# A helical minibinder against a Lactobacillales lipoyl-binding domain

The target is a lipoyl-binding domain-containing protein from Lactobacillales, and the sequence used here may be a single domain of it.

Target sequence: MQKEVLFPKLSEKIENGVVISLRKEIGEEIHKGEVLYEVETDKAVHEIESTDCGTVLEFKVEEGDTVTVGDVIGTIDEDGVDKNGCKN

The site lies across several strands and their adjoining loops, where a 91-residue minibinder presents its helices 1 and 4.

Starting binder sequence: SRAEQERVEKLKKIFKKIMNFMLEVAIAPEDREARRKIKELLKEVDRAKDFDDLEDVYDKVEDVVNEAGDDELAMLLRTMGRFLNRLESAQ

Computed backbone of the complex, before any changes:
């Protein structure tokens, strides 16, 4: 099952930011709570954690891209990992 | 070197993205002077050949941002500096 990852509403006052790193590669497994990417906003650098386990299928952004709340960051295949043990 | 030139071209692309974002959402439409300065600096990014040229652009963008005093512009400038430092130091 493929799921879109969206740039979240980090706080009431944060609408946009700049992608400063992607912490996973295409085809790499990601688990709940692992950092998927980092975004710089006027408040701080935010490490954005995955809320899902799966395999990274695609990033639709790259370092230096500006993003606004609701923009698609990429997609994850939720069927690509052992559901019982999202390993750290 | 080839690797250095690739990093320069990457930084040029990043600067253009951020500076265009400044024009689109951060600089007030009525602030004609700031907008003109950023548009002229975008031309300097296109002409830049090395990190020294891009550092000069960064310094000039800093002048525009400091004059405006806007928190979002300050963040965008800080991000430009982060990438300049990251890509230049990889030499």
């Amino acid at each position: 099952m493929q799921k879109e990852v969206l740039f979240p509403k980090l706080s009431e006052k944060i609408e946009n930011g700049v992608v400063i790193s992607l912490r996973k590669e295409i085809g790499e497994e990601i688990h709940k709570g692992e950092v998927l990417y980092e975004v710089e906003t006027d408040k701080a650098v935010h490490e954005i954690e995955s809320t899902d386990c799966g395999t990274v299928l695609e990033f639709k952004v790259e370092e230096g891209d500006t993003v606004t709340v609701g923009d698609v960051i990429g997609t994850i295949d939720e069927d690509g990992v052992d559901k019982n043990g999202c390993k750290n | 070197s080839r690797a250095e030139q690739e990093r320069v071209e990457k930084l040029k692309k990043i600067f253009k993205k951020i500076m265009n974002f400044m024009l689109e959402v951060a600089i007030a439409p009525e602030d004609r002077e700031a907008r003109r300065k950023i548009k002229e600096l975008l031309k300097e990014v296109d002409r830049a050949k090395d990190f020294d040229d891009l550092e000069d652009v960064y310094d000039k963008v800093e002048d525009v941002v400091n004059e405006a005093g806007d928190d979002e512009l300050a963040m965008l400038l800080r991000t430009m500096g982060r990438f300049l430092n990251r890509l230049e130091s990889a030499q």

On the target, the strands contribute hydrophobic Val18 and Ile20, with Asn16, Glu40, Gly64, Asp65 and Thr66 around them. One loop supplies Thr41, Asp42 and Lys43, and another supplies Glu62 and Glu63. Every structure and binding outcome described here comes from computation, not measurement. Each design is made from the best design so far and compared with it.

## The middle of the helical face

In silico, p.Met75Gly should raise affinity for the target. Binder Met75, on helix 4, rests against target Thr41 and Asp42, whereas glycine only grazes Asp42. Binder Arg78 also gains a hydrogen bond to the Asp42 backbone. Glycine usually costs helix stability, but removing the bulky side chain may let this helix settle more comfortably against the loop. The substitution is carried forward.

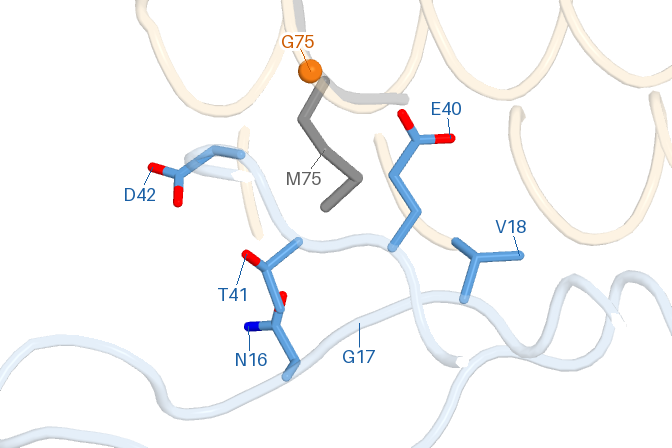
The p.Met75Gly substitution near target Thr41 and Asp42, with the old side chain in gray, the new residue in orange and target residues in blue. Here and below, any dashes link polar atoms that lie close in one sampled model; the discussion ignores those that don't recur across predictions.

With p.Ile18Gln in place, the binder appears to fall far short of the best design so far in predicted binding. Binder Ile18, on helix 1, makes only slight contact with target Val18 and Gly64, yet the variant cannot be placed reliably on the target. A polar amide may be poorly accommodated beside that nonpolar surface, or isoleucine may support the binder's own fold. Ile18 stays.

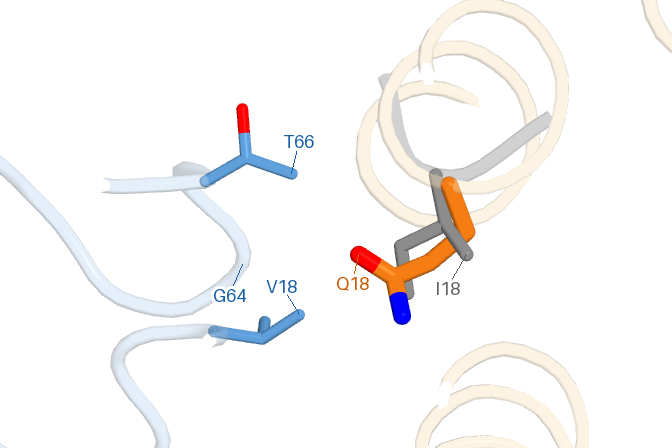
The p.Ile18Gln variant overlaid on the earlier design's pose, with target Val18, Gly64 and Thr66.

Once p.Ile18Met and p.Asp71Lys are introduced together, the modelled interaction weakens sharply. Methionine lies against target Val18 more fully than isoleucine does, while on helix 4 the lysine gives up Asp71's marginal contact with target Asp42 and finds no lasting partner. Binder Lys17 gains contact with target Gly64, but binder Phe21 loses target Asn16 and binder Arg82 loses target Ile20. The pair may shift how the helices sit, though neither substitution can be blamed alone. Both are dropped.

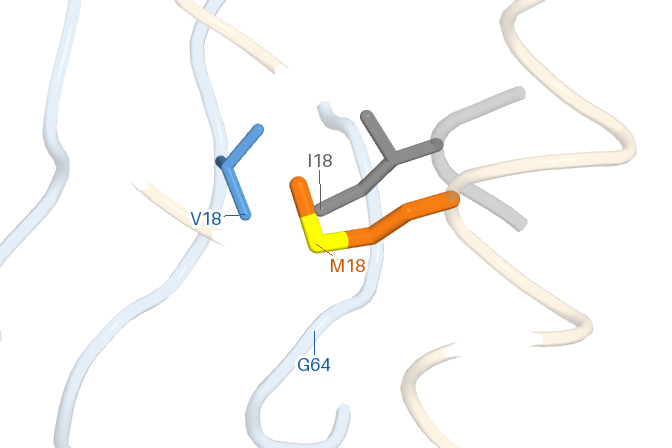
The p.Ile18Met substitution beside target Val18 and Gly64.

The p.Thr79Ala substitution is predicted to increase affinity. Binder Thr79, on helix 4, sits against target Val18 and hydrogen-bonds to Glu40. Alanine gives up that bond but fits against both residues, and binder Ile18 now makes fuller contact with target Val18. A smaller side chain that favors helices probably allows a snugger fit, worth more here than the hydrogen bond. Ala79 joins Gly75 in the best design so far.

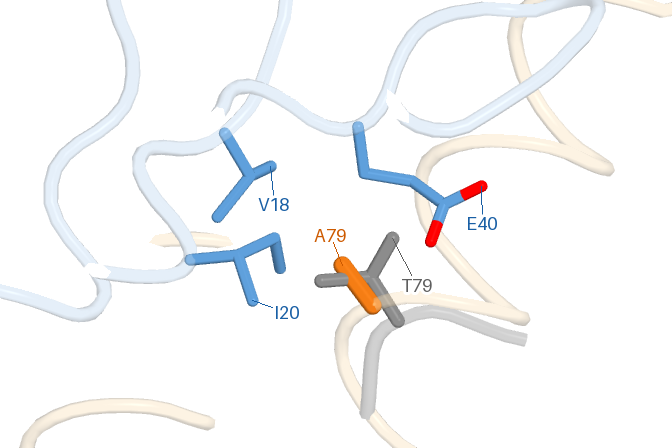
The p.Thr79Ala substitution among target Val18, Ile20 and Glu40.

Carrying p.Ile27Leu and p.Ala79Thr, the binder is expected to bind less well than the best design so far. Binder position 27 lies in a loop and has no persistent target contact with either side chain. Threonine at 79 restores the hydrogen bond to target Glu40 and still touches Val18. The preceding design isolates alanine's advantage, so the reversion is the likelier cause, although an effect of Leu27 cannot be excluded. Neither is kept.

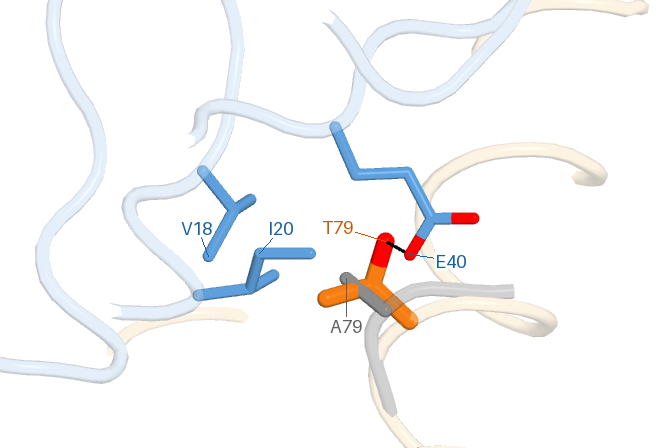
The p.Ala79Thr substitution with target Val18, Ile20 and Glu40.

## Helix 4 opposite Ile20, and the start of helix 1

After p.Arg86Gly, the computed interaction weakens. Binder Arg86 hydrogen-bonds to the backbone of target Ile20 and forms a salt bridge with Glu63, and glycine does neither. Arginine's long, positively charged side chain seems well suited to reaching both a backbone oxygen and a carboxylate. Arg86 is retained.

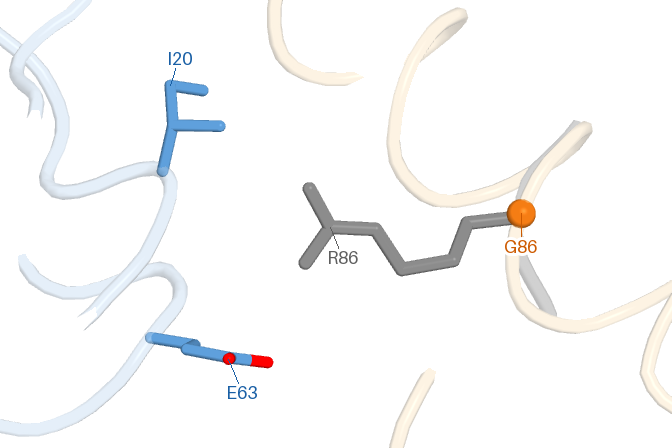
The p.Arg86Gly substitution opposite target Ile20 and Glu63.

By prediction, p.Phe83Gln should lower affinity drastically. Binder Phe83 spreads its ring over target Ile20, Glu63 and Gly64, and with glutamine there is no dependable model of the complex. Because Gly64 has no side chain, it leaves a surface that a flat ring can cover closely. A smaller polar group probably cannot replace that cover, and the substitution is discarded.

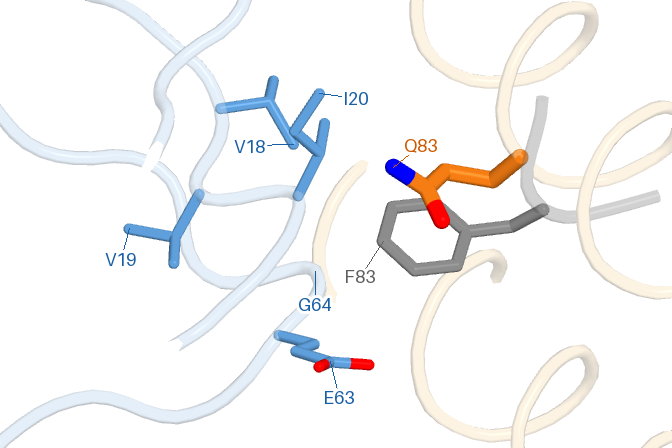
The p.Phe83Gln substitution near target Val18, Ile20, Glu63 and Gly64.

With p.Arg82Gln, the binder appears in the model to underperform the best design so far. Binder Arg82 lies along target Ile20 and Glu40 and makes a salt bridge with Glu40. Glutamine keeps only a hydrogen bond to Glu40. The shorter, neutral side chain sacrifices both charge pairing and packing, which plausibly explains the loss. Arg82 stays.

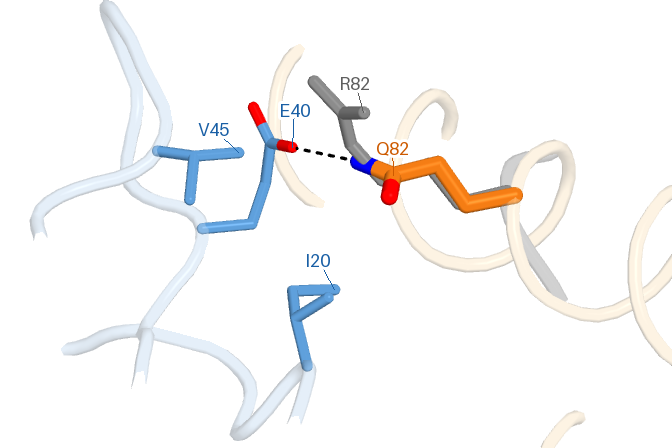
The p.Arg82Gln substitution with target Ile20, Glu40 and Val45.

When p.Glu6Ala is introduced, the predicted interaction persists essentially unaltered. Binder position 6, early in helix 1, makes no sustained target contact as glutamate or alanine. Removing a negative charge this far from the acidic site brings no evident benefit, so Glu6 remains.

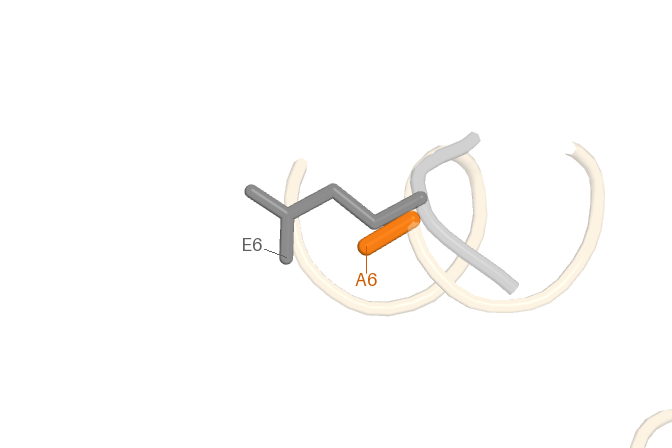
The p.Glu6Ala substitution, with no target residue near enough to be drawn.

In the calculations, p.Phe83Met should reduce affinity. Methionine at binder position 83 keeps the contact with target Ile20 but loses those with Glu63 and Gly64. The setback is smaller than with glutamine, which suggests that hydrophobicity does part of the job and the breadth of the ring does the rest. Phe83 is retained.

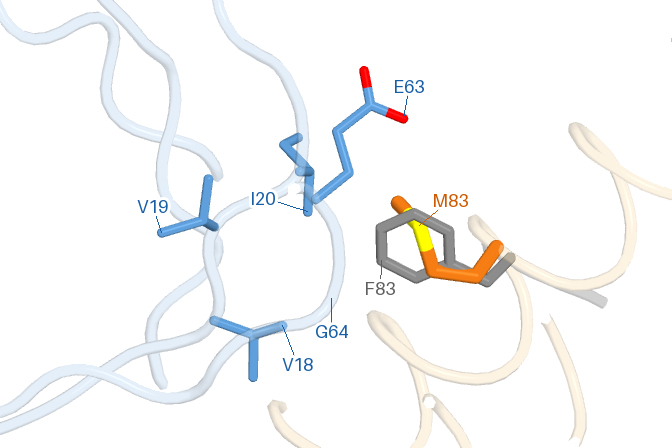
The p.Phe83Met substitution near target Val18, Ile20, Glu63 and Gly64.

## Across the site from Asp65 to Asp42

With p.Lys17Leu in place, the binder is predicted to do far worse than the best design so far. Binder Lys17, on helix 1, forms salt bridges with target Glu62 and Asp65, and the leucine variant yields no trustworthy bound arrangement. Leucine cannot pair with these carboxylates and may also shield them from water without compensation. Lys17 stays.

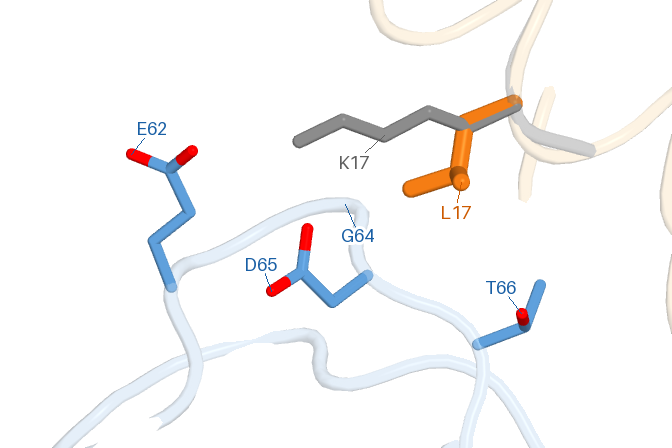
The p.Lys17Leu variant overlaid on the earlier design's pose, with target Glu62, Gly64, Asp65 and Thr66.

Once p.Ala79Arg is made, the modelled interaction weakens severely. Binder Ala79 fits against target Val18 and Glu40, but with arginine the binder's position on the target becomes uncertain. Although Glu40 offers an opposite charge, there is probably too little room to use it. Alanine, threonine and arginine fare progressively worse as size increases, and Ala79 is kept.

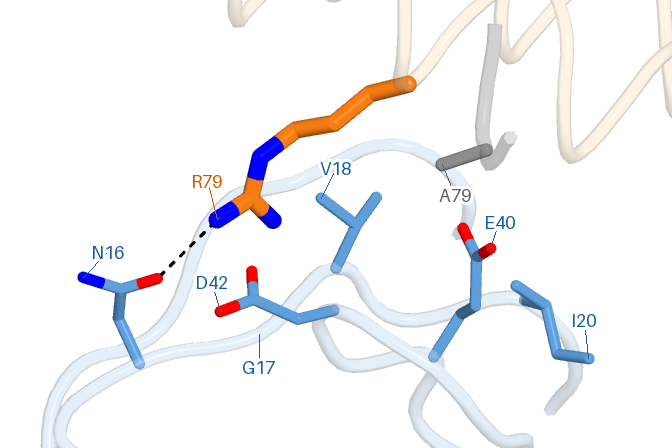
The p.Ala79Arg substitution among target Val18, Ile20, Glu40 and Asp42.

Together, p.Lys16Arg and p.Glu72Leu should raise predicted affinity. Binder position 16, on helix 1, has no stable target contact before or after. On helix 4, Glu72 hydrogen-bonds to target Asn16, whereas leucine only brushes Asn16 and Asp42. Binder Arg82 also loses its contact with target Ile20. These contacts do not explain the gain. Removing a negative charge near target Asp42 may help, but neither substitution is tested alone. Both are carried forward.

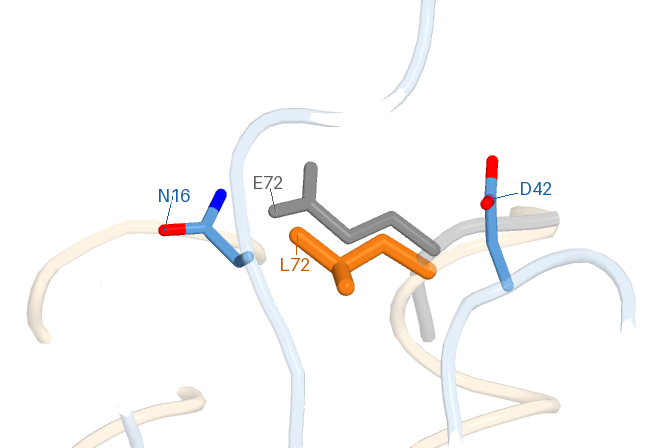
The p.Glu72Leu substitution near target Asn16 and Asp42.

## The end of helix 4 and the aromatic positions

With p.Ser89Asn, the binder appears to match the best design so far in computed binding. Neither small polar side chain at this position, near the end of helix 4, engages the target consistently. The binder keeps Ser89.

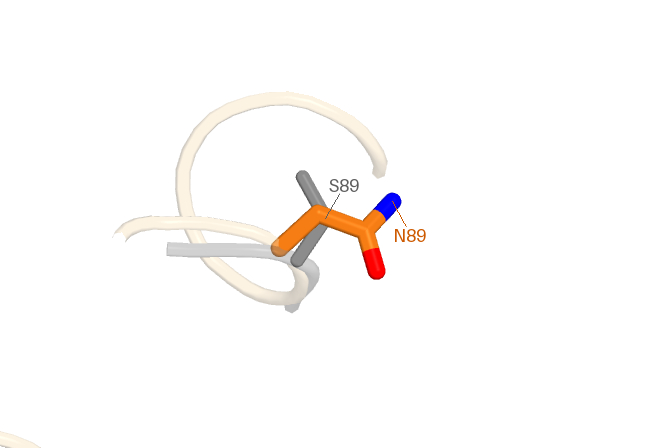
The p.Ser89Asn substitution, with no target residue within drawing range.

On introducing p.Arg86Tyr, the predicted interaction weakens. Tyrosine at binder position 86 preserves neither the hydrogen bond to the target Ile20 backbone nor the salt bridge with Glu63, and it finds no lasting contact of its own. Since glycine and tyrosine both fall short, the position seems to need arginine's charge and hydrogen-bonding geometry more than bulk. Arg86 stays.

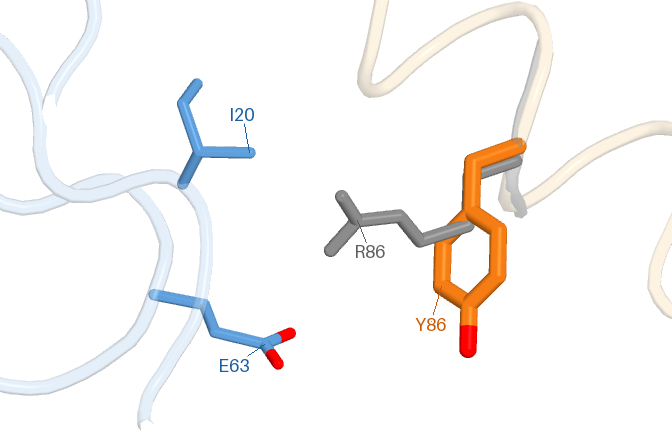
The p.Arg86Tyr substitution opposite target Ile20 and Glu63.

In silico, p.Phe21Leu should not appreciably alter affinity. Leucine on helix 1 covers target Asn16 and Thr66 as phenylalanine does, and binder Arg82 regains contact with target Ile20. Meanwhile, binder Lys10 loses its salt bridge with target Glu63, and binder Lys17 loses its bridge with Glu62 and its packing against Asp65, though it still pairs with the Asp65 charge. A ring therefore seems dispensable at 21, as do some of the nearby salt bridges. With no gain, Phe21 remains.

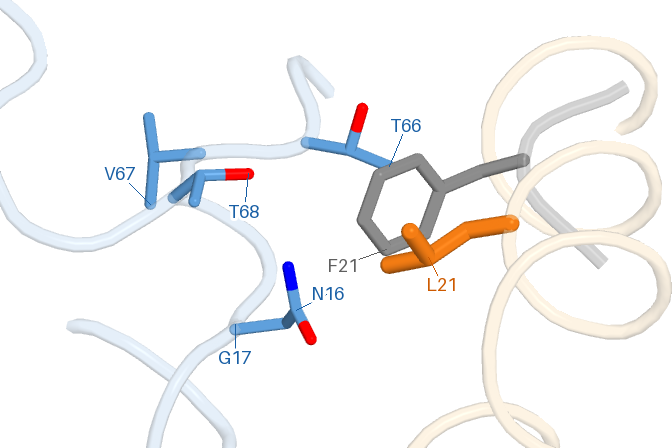
The p.Phe21Leu substitution beside target Asn16, Thr66 and Thr68.

With p.Phe21Tyr and p.Phe83Leu combined, the binder is expected to underperform the best design so far by a wide margin. Binder Tyr21 keeps target Thr66 but loses Asn16, and Leu83 keeps Ile20 but loses Glu63 and Gly64. Binder Ile14 gains contact with target Glu63 and binder Arg82 with target Ile20 and Val45, while binder Lys17 no longer lies against target Asp65. The lost cover at 83 echoes the methionine design and may contribute, but the two substitutions cannot be separated. Neither is adopted.

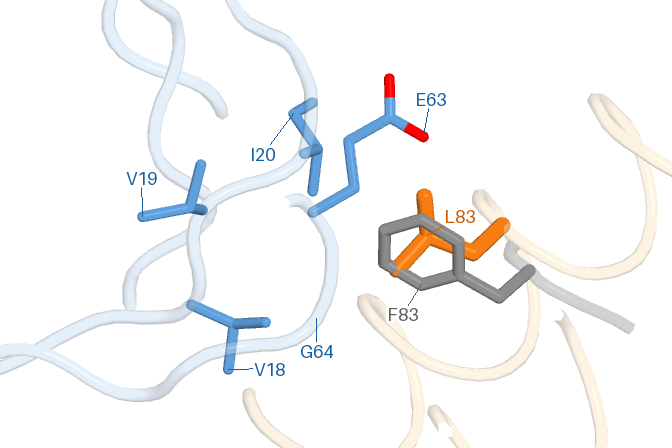
The p.Phe83Leu substitution near target Val18, Ile20, Glu63 and Gly64.

## The assembled interface

The best design overall carries p.Lys16Arg, p.Glu72Leu, p.Met75Gly and p.Thr79Ala. It is predicted to bind far better than the starting design, and its interface is modelled with confidence.

Final binder sequence: SRAEQERVEKLKKIFRKIMNFMLEVAIAPEDREARRKIKELLKEVDRAKDFDDLEDVYDKVEDVVNEAGDDLLAGLLRAMGRFLNRLESAQ

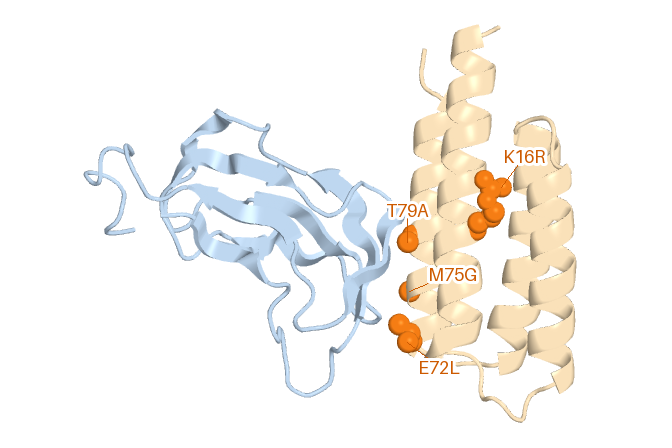
The whole final complex, with the target in pale blue, the binder in pale orange and the side chains that differ from the start as orange spheres.

The predictions favor a close-fitting nonpolar center flanked by positive charges. At the center, binder position 83 does best as phenylalanine, spanning target Ile20, Glu63 and Gly64. Isoleucine at 18 and alanine at 79 meet target Val18, while glycine at 75 leaves room for the Thr41–Asp42 loop. Position 21 accepts phenylalanine or leucine against target Asn16 and Thr66.

Around that center, the models favor binder Lys17 facing target Glu62 and Asp65, binder Arg82 facing target Glu40, and binder Arg86 reaching target Glu63 and the Ile20 backbone. Arg16 and Leu72 are supported only as a pair. The final model also has binder Arg78 engaging target Glu40 and the Thr41–Asp42 backbone, Lys10 pairing with target Glu63, Ile14 against target Gly64 and Asp71 pairing with target Lys43, although none of these binder positions is varied alone.

The predictions argue against larger side chains at binder positions 75 and 79, even when one offers a hydrogen bond or a complementary charge. They also disfavor glutamine at 18, giving up the ring at 83, and removing the positive charge at 17, 82 or 86.